Designing a minibinder for a Kingella DUF4303 domain-containing protein

Target sequence: MPNPQTRYAADFAARLRQAIAAIPAAQRGDIYALSLWFYCEEDDERYPCILFSYNTETHYRRQIARASGASEARWNFAFWLQDEAPASVTLGGENDAALAQWFAASPYHFSDVDHEAALGAAFCAEFIETVINTMRQLFADGTIAGAFGRDIPAIIHKLEYYAVPNSWTKHANPKGLANEFLAWANSV

Starting binder sequence: GFTYTKEELIAKLKEYLEIVIEKAPDDTELINKVESIIEKLENSDDQIVYFKALALLIKLKRRFGR

Computed backbone of the complex, before any changes:
């Protein structure tokens, strides 16, 4: 029987493949980047989640006038579709039973009365490794290139939208694929 | 603000506050949370406050289907 962490990773991967498959084929050519927005529901590190979403060339062009310039409109998540993307979906979070089983079995388990910031941070780091490993798997097995006609970058980020050289994104993507995002992120 | 302006986000959260009060009046913790984030958003230009408010809106949309 696989342990709860392994079961969650398989469940996360399956749900992410379903989300990608749900994107109407006619819309995929306009998509230039995937978004994996990490945050903890309820500000509670027992409930890490990803909003899976994406951005399109069409939406990017509409946003240029609202941004400081084209690079910001293109790479700053604040200007992206977010939950308005039709196939966007939350993975993980407060009501994810498989995630709760993993947390409960993890060495980082804590309750409301024993909350430990270090344990929460450690669990979230493991959750992020699951996300990174899933993206590496989807790139390596051709899921991304198959869905979009080419590899497109997947941006993994948190609430800080503008200022982070993001090792998560670097590690999740084939070498060089996220370079344009990373260059923008480092210039701000 | 960005895809939603700050004002649009506040307006959406107020809409969902009415929905929560109507459909889950006993969930006083959720009601208080929505009221609190609206107040913080009204009184702050902090991007972290903005994105926490957006995360709450996404959760409300998931629960109440709007």

Every structure and every effect on binding described here is computed, and none is measured.

Q: What does F2L+Q47S+F51Y do to the starting binder?

A: It is predicted to destabilize the complex, so the start remains the running best. Binder F2, in the N-terminal loop, lies against target A78 and F79, while F51 in helix 3 meets target W37, F77, A78 and L159. Q47 has no lasting partner. Losing one ring and adding a hydroxyl to another may disturb this nonpolar packing, but the mutant cannot be placed reliably.

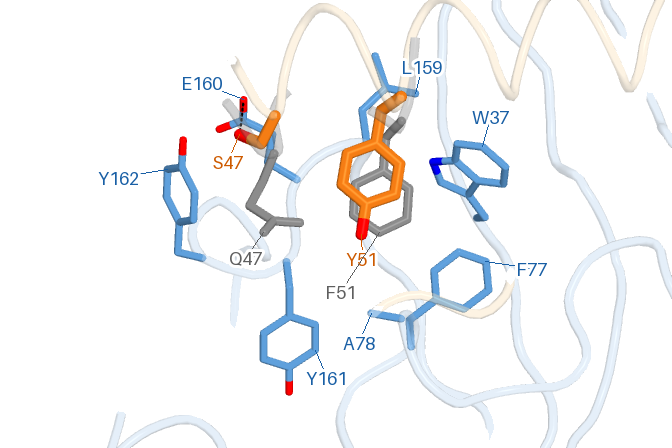
Binder F51Y and Q47S near target W37, F77 and L159, with old side chains gray, new ones orange and target residues blue. Each close-up shows one of several predicted models, with close polar atoms joined by dashes; some don't hold up in repeat predictions, and the text doesn't count them.

Q: How does F2V+F51L+K52E fare?

A: The prediction is a much less stable complex, with no dependable pose. Both aromatic rings give way to smaller side chains, and binder K52, salt-bridged to target D43, becomes an acid that could repel it.

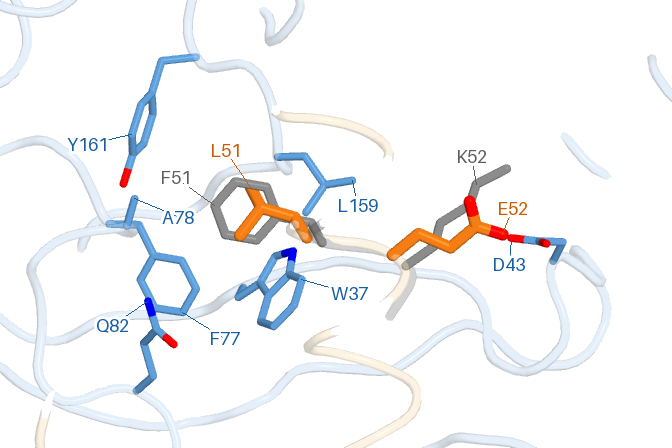
Binder F51L and K52E near target W37, D43 and F77.

Q: What about F2H+K33I+I48A?

A: This mutant is predicted to destabilize the complex strongly, and its position is uncertain. Isoleucine cannot replace the salt bridge from binder K33, in helix 2, to target E42. Alanine offers target L159 less surface than I48 does, and histidine makes position 2 more polar.

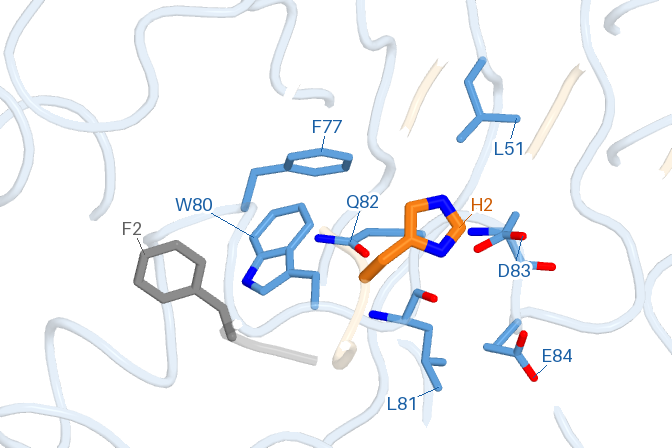
Binder F2H, overlaid on the earlier pose, near target F77 and W80.

Q: What follows from F2R+L54Q+I58V?

A: Predicted stability falls sharply, leaving no trustworthy pose. Binder L54 and I58, in helix 3, both rest on target W37. A polar residue at 54, or a charge replacing the F2 ring, may suit these nonpolar contacts poorly.

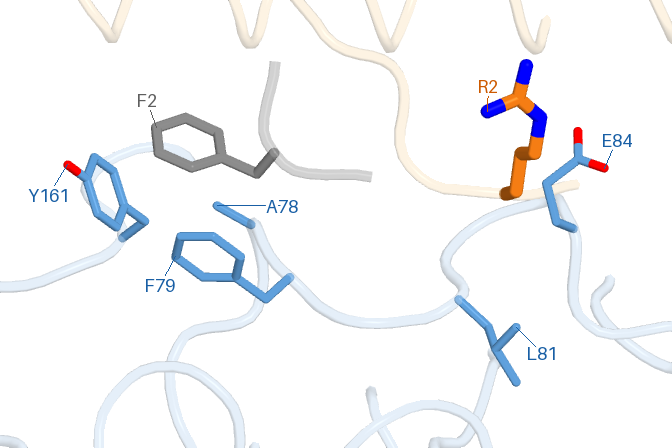
Binder F2R, overlaid on the earlier pose, near target A78 and F79.

Q: And L54I+I58V+R62Q?

A: These changes are predicted to stabilize the complex greatly, and the mutant becomes the running best. Binder positions 54 and 58 leave target W37: I54 meets target Q82, while V58 keeps target D83 and adds L51, S88 and V89. Binder Q62 gives up arginine's salt bridge to target E41, but rests on target V89 and hydrogen-bonds to the T90 backbone.

Elsewhere, binder K59 switches from target E42 and E94 to E41, binder K12 pairs with target E84, and binder L57 reaches target D83. Helix 3 seems to settle more snugly against the target strand, though no single change can be credited. I58V also appears in the previous mutant, so its companions matter.

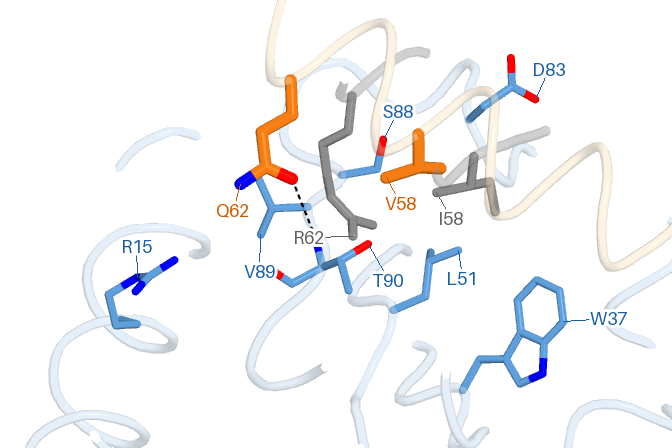
Binder I58V and R62Q near target L51, S88, V89 and T90.

Q: What happens with K12E+K33N+Y50M+A55D?

A: A large destabilization is predicted, with no clear placement. Binder K12 and K33 lose the charges that pair with target E84, E42 and E94. Aspartate at 55 may bury a charge where alanine fits against target W37 and Y39. Binder Y50 only grazes the target.

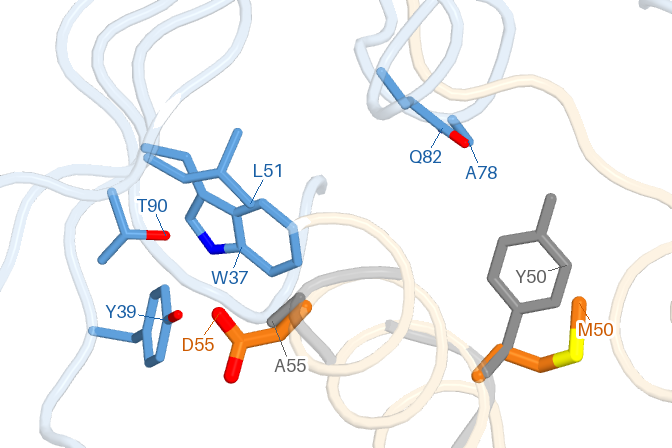
Binder A55D and Y50M, overlaid on the earlier pose, near target W37, Y39 and Q82.

Q: How does F2V+E8Q+I54Q+V58I compare?

A: It is predicted to destabilize the complex severely, and no reliable pose emerges. Binder E8 hardly reaches target R66, so the likelier causes are the missing ring at 2, glutamine at 54, or extra bulk at 58 against target L51 and V89.

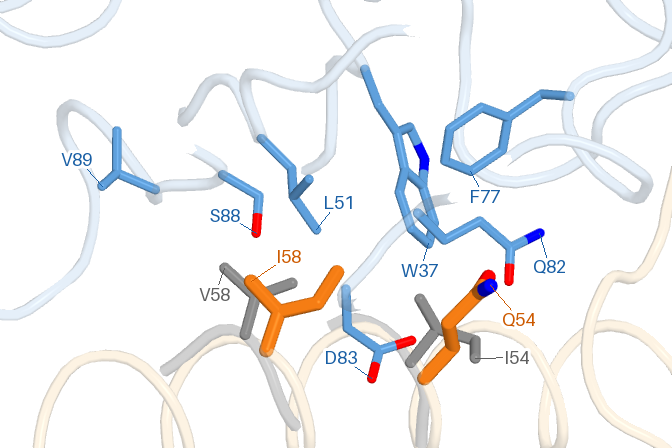
Binder V58I and I54Q, overlaid on the earlier pose, near target L51, Q82 and V89.

Q: What comes of Y4L+L57P+V58I+Q62E?

A: The complex is expected to be far less stable, its arrangement unresolved. Leucine cannot make binder Y4's hydrogen bonds to target D83 and E84. Proline may kink helix 3 where L57 meets target D83, and Q62E adds an acid facing an already acidic surface.

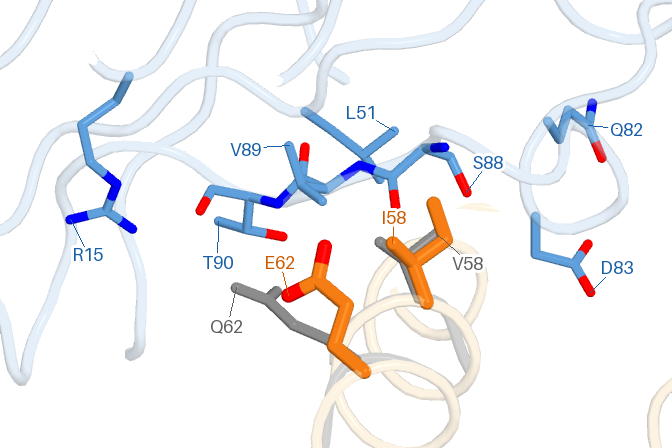
Binder V58I and Q62E, overlaid on the earlier pose, near target S88, V89 and T90.

Q: What is the effect of F2Y+T3S+E29K+I48V?

A: This set is predicted to stabilize the complex and is carried forward as the running best. Binder E29, in helix 2, sits near the like-charged target E94, whereas K29 forms a salt bridge with it. That is a plausible source of the gain, though it is not tested alone. Binder F51 also reaches target Q82.

Other contacts thin out. Binder Y2 keeps target R66 and A78 but loses F79, S3 retains only the hydrogen bond to the target W80 backbone, and V48 just brushes target L159. Target E84 loses its polar links to binder Y4 and K12.

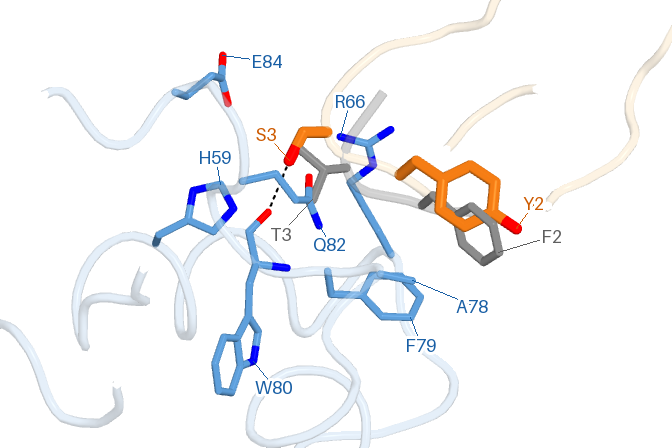
Binder T3S and F2Y near target R66, A78, F79 and W80.

Q: Where does F51Y+L57V+V58L+K61E land?

A: Far below the running best in predicted stability, and without a convincing pose. Binder K61 holds target D83 through a salt bridge and a backbone hydrogen bond, so glutamate probably brings repulsion. The other changes reshape helix 3's packing face.

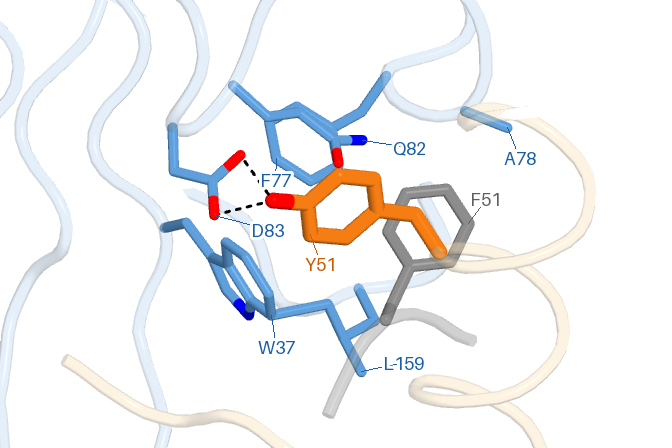
Binder F51Y near target W37, F77 and L159.

Q: How about K33M+Q47L+F51R?

A: The predicted result is a heavily destabilized complex of uncertain geometry. Methionine removes binder K33's pairing with target E42, and arginine brings a charge to the nonpolar patch around target W37 and F77. Binder Q47 has little contact to lose.

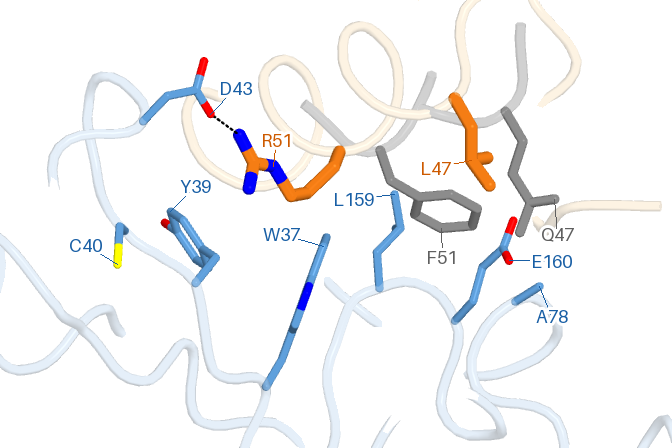
Binder F51R and Q47L near target W37, A78 and L159.

Q: What does S3T+F51W+K52M+Q62L do?

A: Computed stability drops steeply, and the placement is unreliable. Threonine at 3 occurs in earlier running bests, making it a less likely cause. Tryptophan may crowd binder F51's site, methionine cannot form a salt bridge with target D43, and leucine lacks Q62's hydrogen-bonding amide.

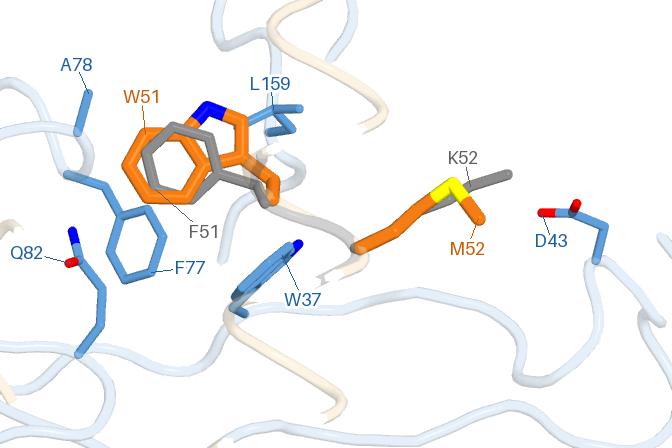
Binder F51W and K52M, overlaid on the earlier pose, near target W37, D43 and F77.

Q: And S3I+Y4M+K29E?

A: These changes are predicted to destabilize the complex markedly, with no firm pose. Binder positions 3 and 4 lose hydroxyls suited to bonding with the target W80 backbone and D83, while position 29 again presents an acid to target E94.

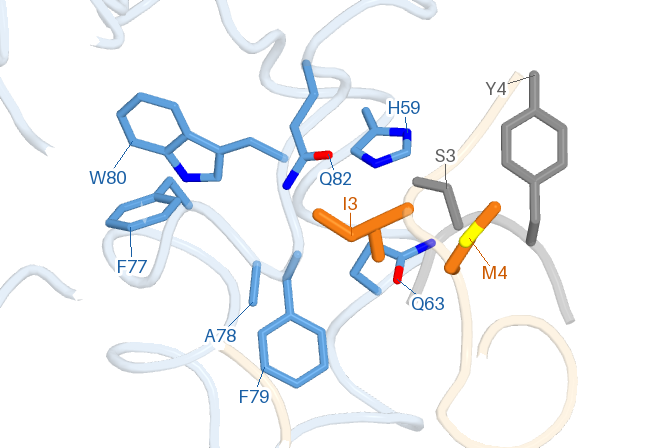
Binder S3I and Y4M near target F79, W80 and Q82.

Q: How does Y4M+E35K+A55G+V58N turn out?

A: A major loss of stability is predicted, and the binder's position is unclear. Besides removing binder Y4's ring, the mutant puts helix-loosening glycine opposite target W37 and Y39, and polar asparagine against target L51 and V89. Binder E35 has no consistent partner.

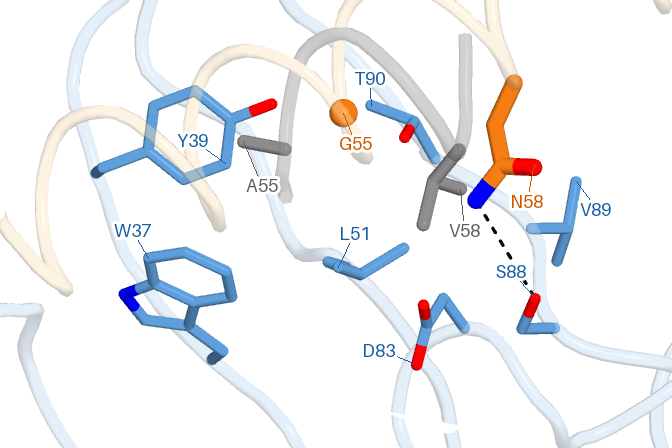
Binder V58N and A55G near target W37, Y39, L51 and V89.

Q: What about Y2M+Y4H+K61F?

A: The complex is predicted to be greatly destabilized and lacks a credible pose. Binder Y4 and K61 both hold target D83, so replacing them together may release that loop. The ring beside target A78 also disappears.

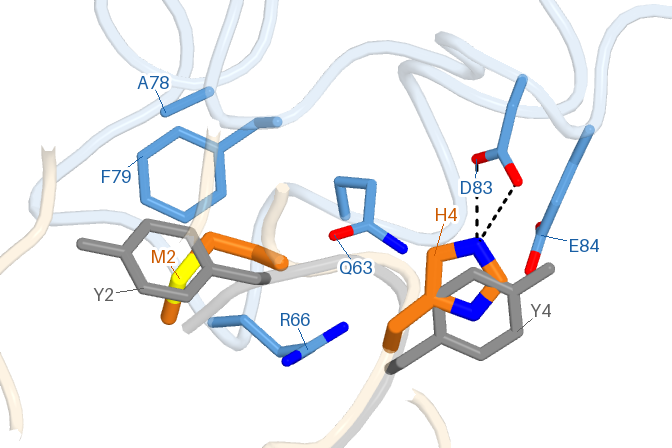
Binder Y2M and Y4H near target A78, D83 and E84.

Q: What results from F51Y+I54A+K61F?

A: Modelled stability declines sharply, with the arrangement left in doubt. Alanine likely leaves a gap where binder I54 meets target Q82 and D83, and phenylalanine cannot supply K61's charge.

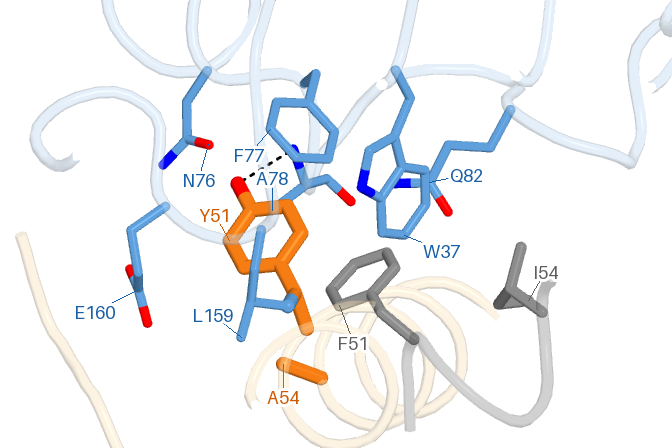
Binder F51Y and I54A near target W37, F77 and Q82.

Q: How does K33H+F51Y+V58M+Q62T fare?

A: It is predicted to destabilize the complex substantially, although it retains a pose. Binder H33 loses target E42, and Y51 keeps target W37, A78 and L159 but loses F77 and Q82. Binder M58 trades target S88 and V89 for W37 and Q82, while T62 preserves glutamine's contacts. The lost salt bridge and shifted packing may share responsibility.

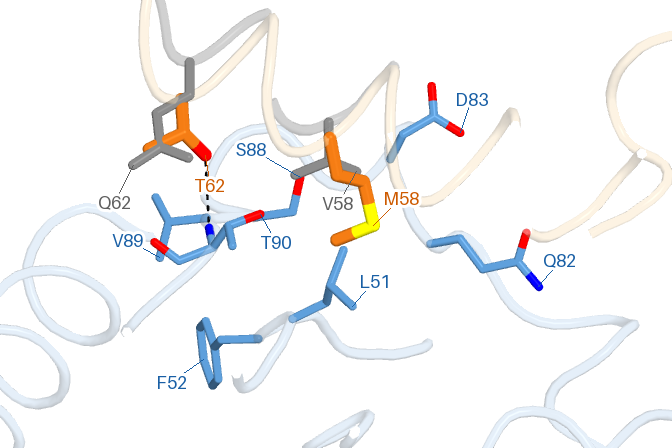
Binder V58M and Q62T near target L51, D83, V89 and T90.

Q: Which design is best overall?

A: The one combining L54I+I58V+R62Q with F2Y+T3S+E29K+I48V. It is predicted to form a far more stable complex than the start, with a confidently modelled interface.

Final binder sequence: GYSYTKEELIAKLKEYLEIVIEKAPDDTKLINKVESIIEKLENSDDQVVYFKAIALLVKLKQRFGR

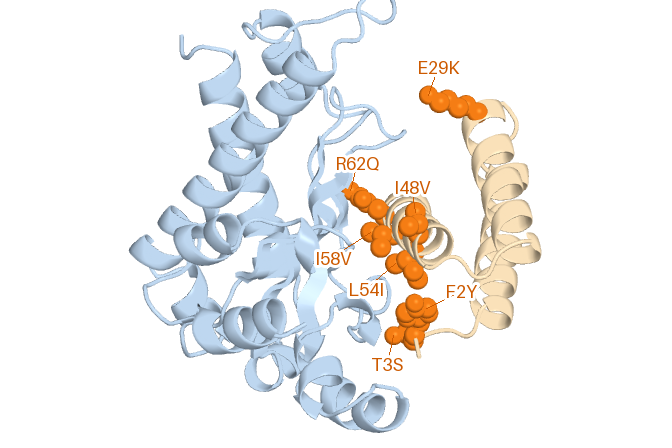
The whole final complex, with the target pale blue, the binder pale orange and side chains that differ from the start as orange spheres.

Q: What does this target want from a binder?

A: Since changes always come in groups, preferences at single positions are inferences. The predictions favor a nonpolar face on binder helix 3: phenylalanine at 51 against target W37, F77 and L159, alanine at 55 against W37 and Y39, isoleucine at 54 beside Q82, and compact valine at 58 against L51 and V89.

Around that face, they favor binder lysines at 29, 33, 52, 59 and 61, pairing with target E94, E42, D43, E41 and D83 respectively. Neutral, polar Q62 suits the target T90 backbone. The binder's N-terminal loop does best with phenylalanine or tyrosine at 2, a small hydroxyl side chain at 3, and tyrosine at 4 for target D83.

They disfavor removing those lysines, facing the target's acids with more acids, replacing F51, enlarging V58, and putting charge, proline or glycine into the packing face of helix 3.